# Designing an antibody Fv against an Arm DNA-binding domain-containing protein

The target is an Arm DNA-binding domain-containing protein from Gammaproteobacteria.

Target sequence: MAITDAWLRATQGKPYKGKPEVTHRDGLGVRVSPKGKITWIYRVIYLSKPIKMKLGEYPAMKMRDALRERDKKAELVMLGVDPRVGVNLS

Starting Fv, numbered sequentially along each chain: VH: QVQLVQSGAEVKKPGASVKVSCKASGYSSTLPIVNWVRQAPGQGLEWMGNINLNNGNTNYNEKFKNRVTMTRDTSTSTVYMELSSLRSEDTAVYYCAREYKGIFPYWGQGTLVTVSS VL: DIVMTQSPDSLAVSLGERATINCKSSQSLYDSDTGKNDLTWYQQKPGQPPKLLIYWADRRLSGVPDRFSGSGSGTDFTLTISSLQAEDVAVYYCQNSLSLPLTFGGGTKVEIK

In silico complex, binder last:
């Protein structure tokens, strides 16, 4: 199921009893807390292992921004670079 | 950084074999599949096959299947391509390239193999 | 095997003008697992290995100038250089990245008119 702007607006900041992780496409998805906090996540295979990383938070990071960040991370994997560098090193 | 350094130019006679090396330095284990692509003088690019550095699995272009052998040495992160029963038509620059899902972001400098009588 | 056909074989373009290179595949390059078209573009200058420009048909590799763009889907693809520069004189190749054997177009030589 693809994530929509309408669903994101309806979900953000409200009590949430749905699935804690909802998939969009190509490894992009969200994690939703019980209080409706929405975090963009990216799942990809790196070094033959599935990895997961945070890209940012909705609504500060909109869908278009999340797609762009996902694409940047995908290019790092193509280049043989750990996509978590710069996000996970702090 | 990821680098691919190939062995030097070779001159061979028809019927001989050639073995070209390609050292995949840097973070070579992160992109374990190395491809071989050749280019005859003034001609286009021709895929010969690939080898996985981690497990040794190979895929060969059917055109070369009976004449090409690709091997690896994991201790030095080096792959080898051996082409046997050489003909003058095998005169070309031979490239190794690192692969990500059919895409070649990194290429070696090329090795000229000249086959002449 | 997927046959890759490029046109034209050579192209002469004035500095600052647009260069357009076409690539056709004998089978669709759409990858249903990823939703991308697995078509790759390379630039090759004399005496050098090919250099990656565009992947997944329309994604420009970081560091490649904005004047390079890729488009198309399925079996029909285009590489465009919006304003040709002197350093863009090279041979350009498209590549099937979808399935083995990996195959290349015959190349398009771009020259200054």
């Amino acid at each position: 199921m693809a994530i929509t702007d309408a669903w994101l607006r309806a979900t953000q900041g409200k009590p949430y009893k749905g699935k804690p992780e909802v998939t969009h496409r190509d490894g992009l998805g969200v994690r939703v807390s019980p209080k409706g906090k929405i975090t963009w996540i990216y799942r990809v295979i790196y070094l033959s292992k599935p990895i997961k990383m945070k890209l940012g938070e909705y609504p500060a990071m909109k869908m278009r921004d999340a797609l762009r960040e996902r694409d940047k991370k995908a290019e790092l994997v193509m280049l043989g670079v750990d996509p978590r560098v710069g996000v996970n090193l702090s | 950084q990821v680098q691919l350094v190939q062995s030097g130019a070779e001159v061979k006679k028809p019927g001989a074999s050639v073995k070209v090396s390609c050292k995949a330095s840097g973070y070579s284990s992160t992109l374990p599949i190395v491809n071989w692509v050749r280019q005859a003088p003034g001609q286009g690019l021709e895929w010969m096959g690939n080898i996985n550095l981690n497990n040794g699995n190979t895929n060969y272009n059917e055109k070369f299947k009976n004449r090409v052998t690709m091997t690896r040495d994991t201790s030095t992160s080096t792959v080898y391509m051996e082409l046997s029963s050489l003909r003058s038509e095998d005169t070309a620059v031979y490239y190794c390239a690192r692969e990500y899902k059919g895409i070649f972001p990194y290429w070696g400098q090329g090795t000229l193999v000249t086959v002449s009588s | 095997d997927i046959v890759m056909t490029q046109s034209p074989d050579s192209l002469a373009v004035s500095l600052g003008e647009r260069a357009t290179i076409n690539c056709k595949s004998s089978q669709s390059l759409y990858d249903s697992d990823t939703g991308k078209n697995d078509l790759t573009w390379y630039q090759q200058k004399p005496g050098q290995p090919p250099k990656l420009l565009i992947y997944w048909a329309d994604r420009r590799l970081s560091g490649v100038p904005d004047r390079f763009s890729g488009s198309g889907s399925g079996t029909d693809f285009t590489l465009t250089i919006s304003s040709l520069q002197a350093e863009d004189v090279a041979v350009y190749y498209c590549q099937n990245s979808l399935s083995l054997p990996l195959t290349f177009g015959g190349g398009t030589k771009v020259e200054i008119k």

Every structure and every verdict on binding here comes from computation rather than experiment.

## The rim near the target's Leu47 and Arg25

The first candidate has asparagine in place of VH Thr30 and phenylalanine in place of VH Tyr106. The threonine rests on the target's Leu47 and Gly80 and hydrogen-bonds to the Gly80 backbone. The tyrosine lies against the target's Leu79 and bonds to its backbone.

Predicted affinity following these mutations turns out higher, and this candidate becomes the parent, the design on which further mutations are made. VH Asn30 meets the target's Tyr46 and hydrogen-bonds to the Val77 backbone, VH Phe106 keeps the Leu79 packing, and VH Pro105 gains contact with Met78. The tyrosine hydroxyl seems dispensable, though neither mutation can be credited alone.

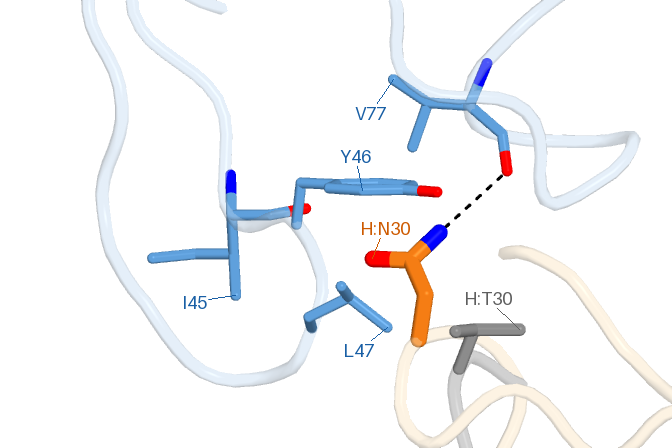
Asparagine in place of VH Thr30 near the target's Tyr46, Leu47 and Val77, overlaid in the new pose, with the old side chain gray, the new one orange and target residues blue. Only one of the repeated predictions is pictured each time, with dashes for its possible hydrogen bonds; the description keeps to bonds found in a majority of the models.

Next come tyrosine in place of VL Thr34 and arginine in place of VL Gly35, both in CDR-L1. The threonine touches the target's Asp26, and the glycine grazes Arg25.

Basically, the pair pushes predicted binding downward, and the parent stays. No reliable pose emerges. Added bulk may crowd this loop, or the new arginine may repel the target's Arg25.

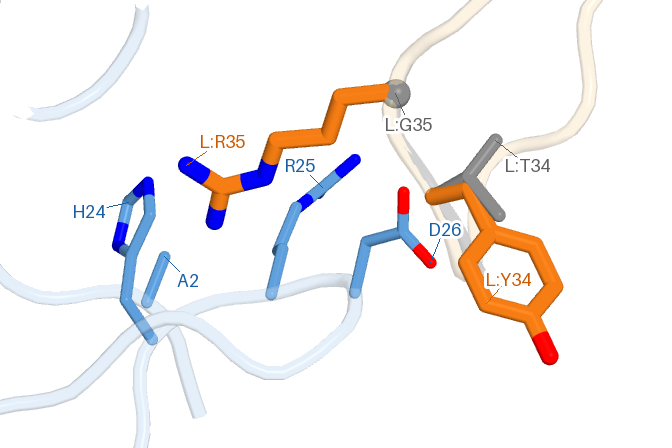
The VL Thr34 and Gly35 mutations, laid onto the parent's pose near the target's Arg25 and Asp26.

## Around the target's Glu75 and Met78

The binder is altered by glutamine in place of VL Tyr55, a framework residue that hydrogen-bonds to the target's Glu75 and packs against both Glu75 and Met78.

Its modelled grip is thereby greatly loosened, and the mutation is dropped. The complex has no dependable arrangement. Glutamine can donate a hydrogen bond, but probably cannot replace the ring that covers the methionine and positions the hydroxyl.

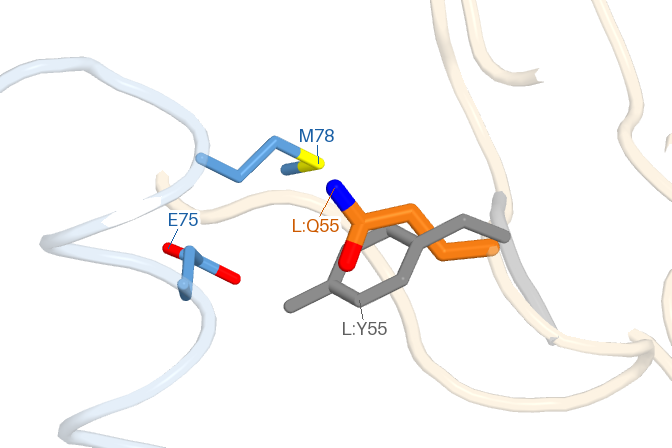
Glutamine in place of VL Tyr55, laid onto the parent's pose beside the target's Glu75 and Met78.

Another change is made to the parent: aspartate in place of VH Ile103 and proline in place of VL Trp56. The isoleucine contacts the target's Met78, and the tryptophan covers Ala74.

The predicted outcome for binding is a steep decline, so neither is kept. The Fv finds no convincing placement. Either could be responsible, since aspartate brings charge to a nonpolar contact, while proline removes a broad ring and constrains CDR-L2.

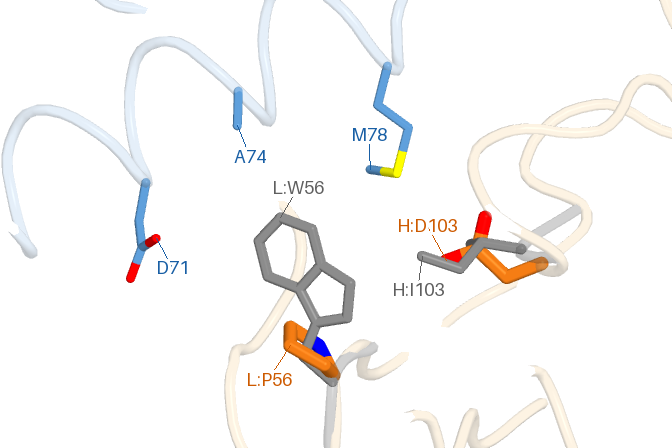
The VH Ile103 and VL Trp56 mutations, laid onto the parent's pose by the target's Asp71, Ala74 and Met78.

The following candidate carries histidine in place of VH Tyr100 and phenylalanine in place of VL Leu61. The tyrosine sits on the target's Val77 and Met78, the leucine on Glu75 and Leu79.

Computed affinity turns out far lower, and the parent is retained. With no trustworthy pose, the cause is uncertain: histidine is smaller and more polar than tyrosine, and a rigid phenyl ring may not fit where leucine does.

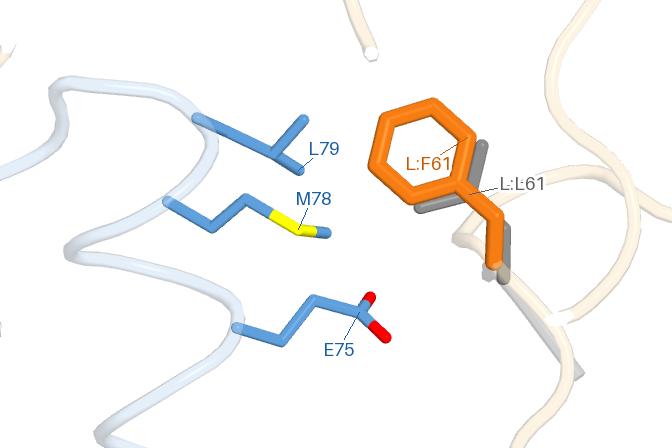
Phenylalanine in place of VL Leu61, laid onto the parent's pose near the target's Glu75, Met78 and Leu79.

Valine in place of VH Ile103 is then combined with arginine in place of VL Gly35. In the parent, these positions rest on the target's Met78 and brush Arg25, respectively.

Basically, this pushes expected binding downward, and both are set aside. VH Val103 still reaches Met78, while VL Arg35 presses against the like-charged Arg25. Repulsion would fit both candidates carrying this arginine, but it is never tested alone, and the shorter valine may also cost something.

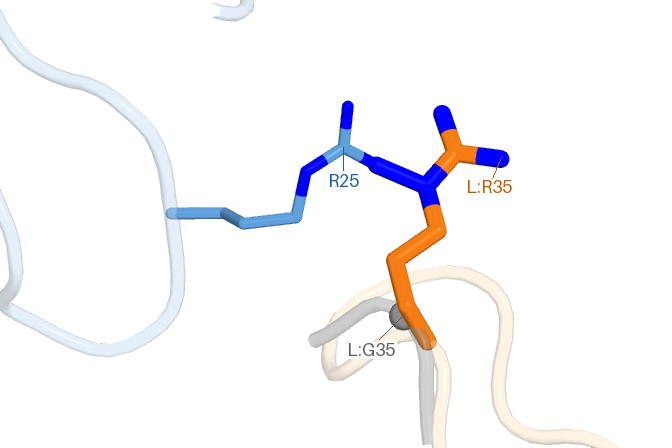
Arginine in place of VL Gly35 beside the target's Arg25.

The binder is next altered by valine in place of VH Leu31 and alanine in place of VL Tyr55. Both original residues contact the target's Met78, and the tyrosine also bonds to Glu75.

Its predicted hold is thereby much weakened, and the parent stands. No credible pose is found. Given the earlier glutamine result, losing the tyrosine may be enough to explain this, leaving the valine's effect unknown.

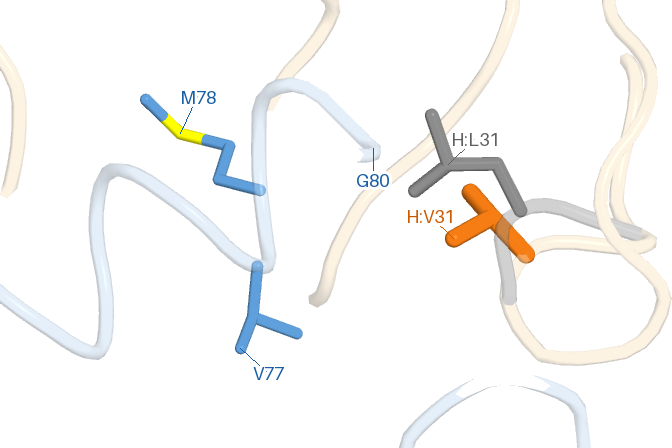
Valine in place of VH Leu31, laid onto the parent's pose near the target's Val77, Met78 and Gly80.

A single change is made in CDR-L2: alanine in place of VL Ser62. The serine hydrogen-bonds to the target's Glu75 through both its backbone and its side chain.

The computed outcome is a sharp decline in binding, and the serine stays. The pose becomes uncertain. Alanine differs only by lacking the hydroxyl, which suggests that this small group is important for holding the glutamate's carboxylate.

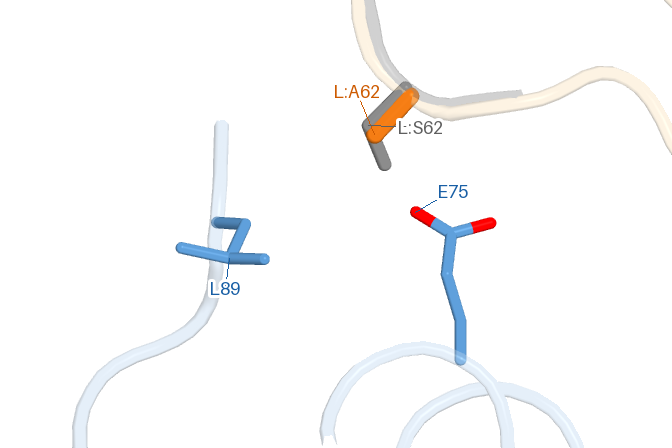
Alanine in place of VL Ser62, laid onto the parent's pose near the target's Glu75 and Leu89.

Another candidate has threonine in place of VL Lys36 and asparagine in place of VL Ser62, the partner of the target's Glu75. The lysine forms a salt bridge with the target's Asp71, close to the positive Arg70.

Modelled affinity following the pair turns out much lower, and neither carries forward. There is no settled pose. Threonine cannot form the salt bridge, and asparagine, although polar, may be too large to reproduce the serine's geometry.

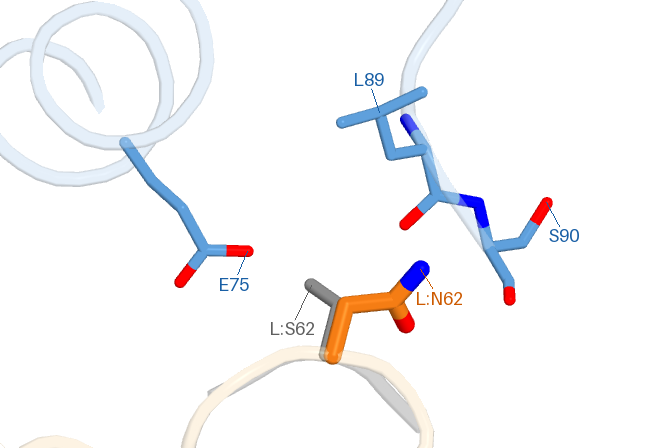
Asparagine in place of VL Ser62, laid onto the parent's pose near the target's Glu75, Leu89 and Ser90.

Then come aspartate in place of VH Asn54 and arginine in place of VH Tyr100. The asparagine only skims the target's Ser48, whereas the tyrosine lies on Val77 and Met78.

Basically, these push predicted binding far downward, leaving the parent in place. The Fv cannot be positioned with confidence. As with histidine, losing tyrosine's ring from a nonpolar patch is a plausible cause, but both replacements come with a second mutation.

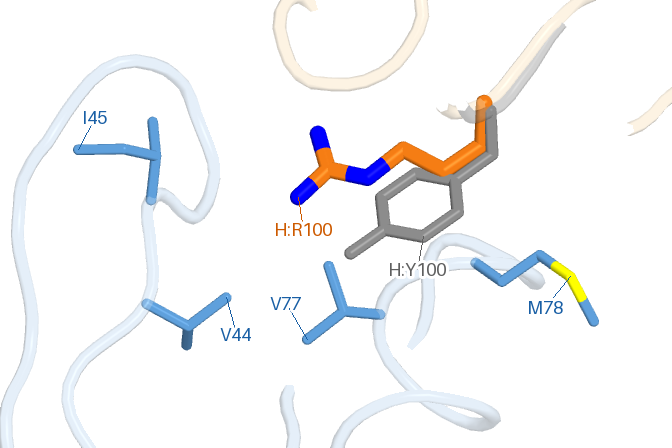
Arginine in place of VH Tyr100, laid onto the parent's pose near the target's Ile45, Val77 and Met78.

The binder is altered by arginine in place of VL Leu61 alone. The leucine nestles against the target's Glu75 and Leu79.

Its expected grip is thereby severely loosened, and the leucine is kept. The model offers no reliable pose, despite the opposite charges of arginine and Glu75. Together with the phenylalanine candidate, this suggests a site suited to a compact aliphatic side chain.

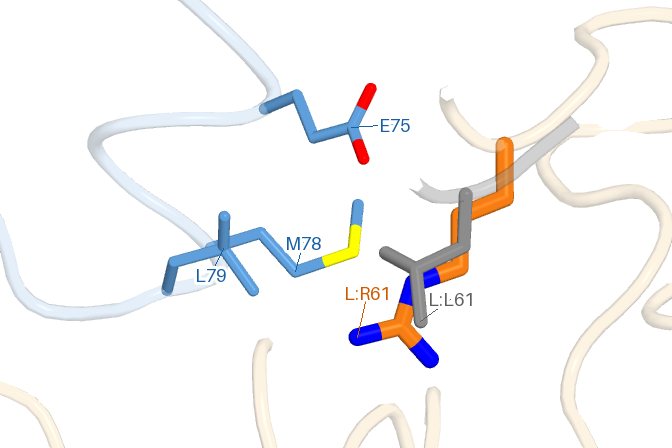
Arginine in place of VL Leu61 near the target's Glu75, Met78 and Leu79.

## The target's Asp26 and Asp71

A change is made in CDR-L1: arginine in place of VL Lys36, which pairs with the target's Asp71 and lies near Arg70.

The predicted outcome for binding is an improvement, making this the new parent. VL Arg36 forms salt bridges with both Asp26 and Asp71, and VL Trp56 gains packing on Asp71. The broad guanidinium group apparently spans acids that lysine does not reach together, although Arg70 remains close.

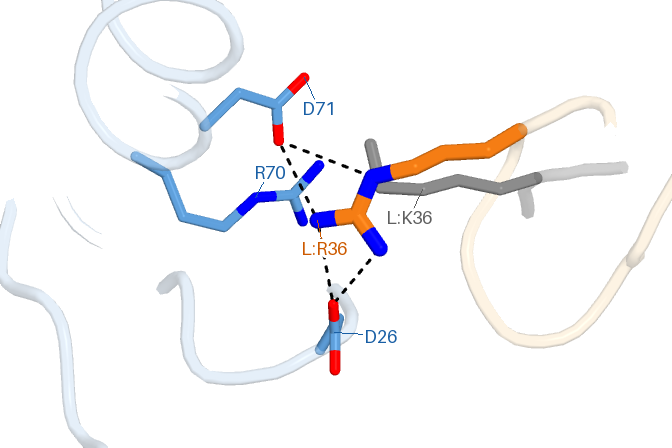
Arginine in place of VL Lys36 among the target's Asp26, Arg70 and Asp71.

The next candidate has threonine in place of VH Ser28 and arginine in place of VH Lys101. The serine has a glancing contact with the target's Leu47, and the lysine forms a salt bridge with Asp26.

Computed affinity following these mutations turns out higher, and both pass into the parent. VH Arg101 keeps the salt bridge, while VH Thr28 has no stable target contact. Arginine may engage the carboxylate better, but the contacts do not clearly explain the gain or assign it to either mutation.

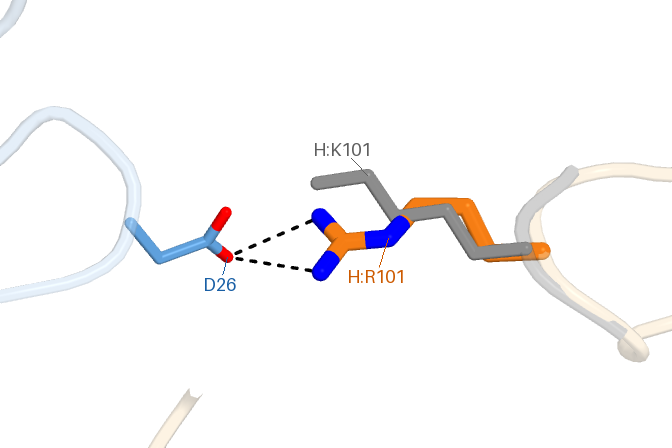
Arginine in place of VH Lys101 beside the target's Asp26.

## The VH loops near the target's Met78 and Leu47

In CDR-H3, arginine is tried in place of VH Pro105, which leans on the target's Met78.

Basically, this pushes modelled binding steeply downward, so the proline remains. No well-defined pose results. A long, charged side chain probably suits the methionine poorly, and the loop may also need proline's rigidity.

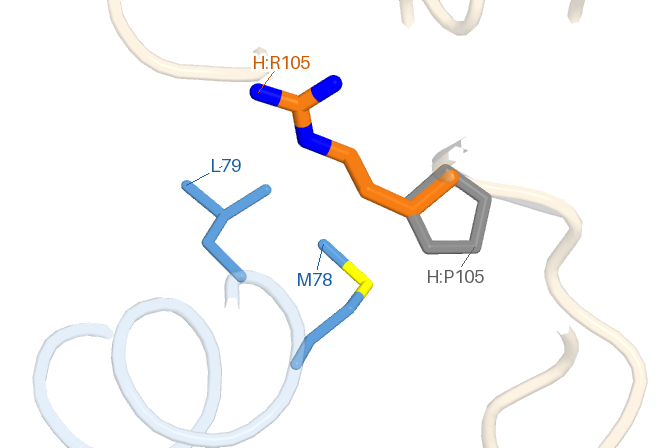
Arginine in place of VH Pro105, laid onto the parent's pose by the target's Met78 and Leu79.

The binder is altered by phenylalanine in place of VH Leu31 and serine in place of VL Arg36. The leucine now only grazes the target's Met78, while the arginine bridges Asp26 and Asp71.

Its predicted grip is thereby greatly loosened, and both mutations are discarded. The pose shifts: VH Phe31 packs on Val77 and Met78, VH Phe106 gains Met78, and VH Asn30 moves its backbone partner from Val77 to Ile45. VL Ser36 makes no lasting contact, and VH Ile103 and VL Leu52 lose Met78. The new packing seems not to repay the lost contacts, though either mutation could drive the shift.

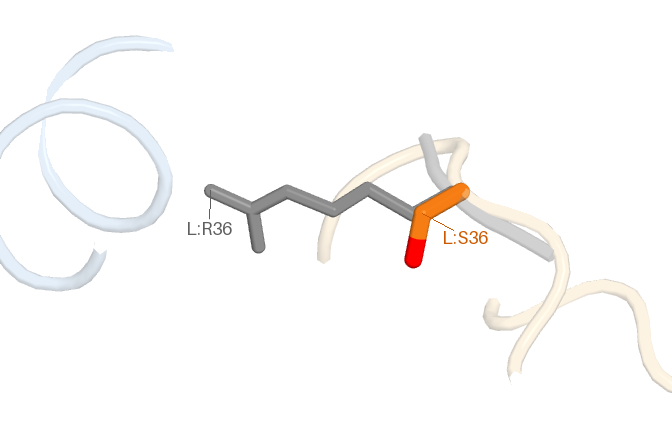
Serine in place of VL Arg36, with the old binder laid onto the new pose and no target residue close enough to draw.

A further change is made: tyrosine in place of VH Asn30 and arginine in place of VL Leu61. The asparagine touches the target's Tyr46 and Leu47 and bonds to the Val77 backbone. The leucine contacts Glu75 and Leu79.

The expected outcome for binding is a large decline, and the parent is unchanged. The pose is unreliable. Arginine alone had a similar effect earlier, so little can be concluded about the tyrosine.

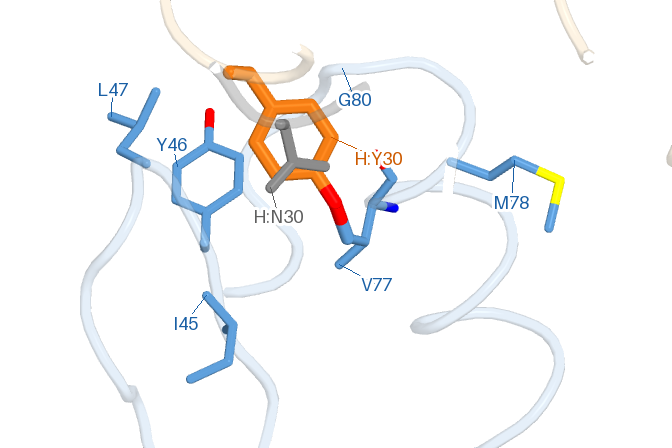
Tyrosine in place of VH Asn30 near the target's Tyr46, Leu47 and Val77.

Glutamine is put in place of VH Ser29, a CDR-H1 residue that lightly brushes the target's Leu47.

Predicted affinity turns out about the same, and the parent keeps its serine. The glutamine has no persistent target contact, suggesting that this peripheral position contributes little with either residue.

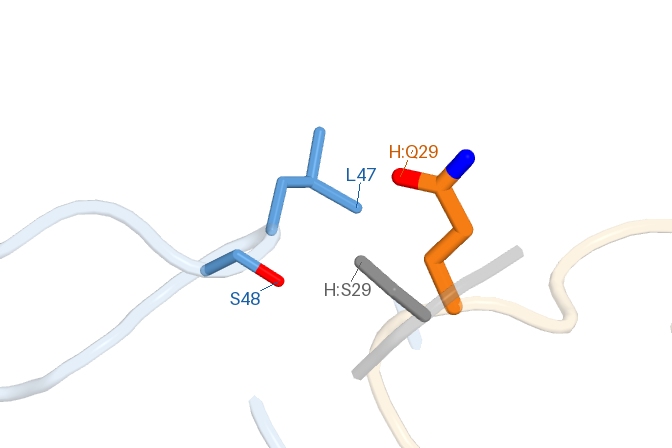
Glutamine in place of VH Ser29 near the target's Leu47 and Ser48.

## What the target wants from a binder

The best design carries VH Thr28, Asn30, Arg101 and Phe106, together with VL Arg36. It has a confidently modelled interface and is predicted to bind far better than the starting Fv.

Final sequence: VH: QVQLVQSGAEVKKPGASVKVSCKASGYTSNLPIVNWVRQAPGQGLEWMGNINLNNGNTNYNEKFKNRVTMTRDTSTSTVYMELSSLRSEDTAVYYCAREYRGIFPFWGQGTLVTVSS VL: DIVMTQSPDSLAVSLGERATINCKSSQSLYDSDTGRNDLTWYQQKPGQPPKLLIYWADRRLSGVPDRFSGSGSGTDFTLTISSLQAEDVAVYYCQNSLSLPLTFGGGTKVEIK

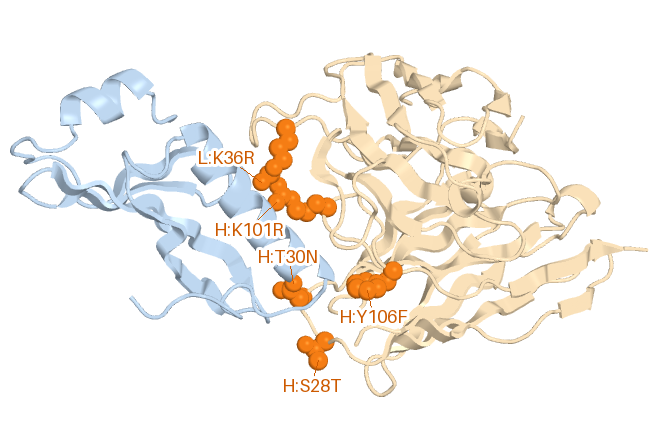
The whole final complex, with the target pale blue, the binder pale orange and side chains that differ from the start as orange spheres.

The predictions favor nonpolar and aromatic packing around the target's Met78 and Leu79. VH Tyr100, Ile103 and Pro105 and VL Leu52 and Tyr55 surround the methionine, while VH Phe106 and VL Leu61 cover the leucine. At the rim, VH Asn30 supplies a small polar side chain that bonds to the target's Val77 backbone.

The target's Glu75 appears to want precisely placed hydroxyls, from VL Tyr55 and Ser62. Its Asp26 and Asp71 favor positive partners, most clearly arginine at VL position 36, alongside VH Arg101 and VL Arg59. VL Trp56 adds a broad ring over Asp71 and Ala74.

The predictions argue against removing those hydroxyls, putting charge at VL Leu61 or VH Pro105, or shortening VL Arg36. Less certainly, they also disfavor replacing VH Tyr100 with a more polar residue or placing arginine opposite the target's Arg25.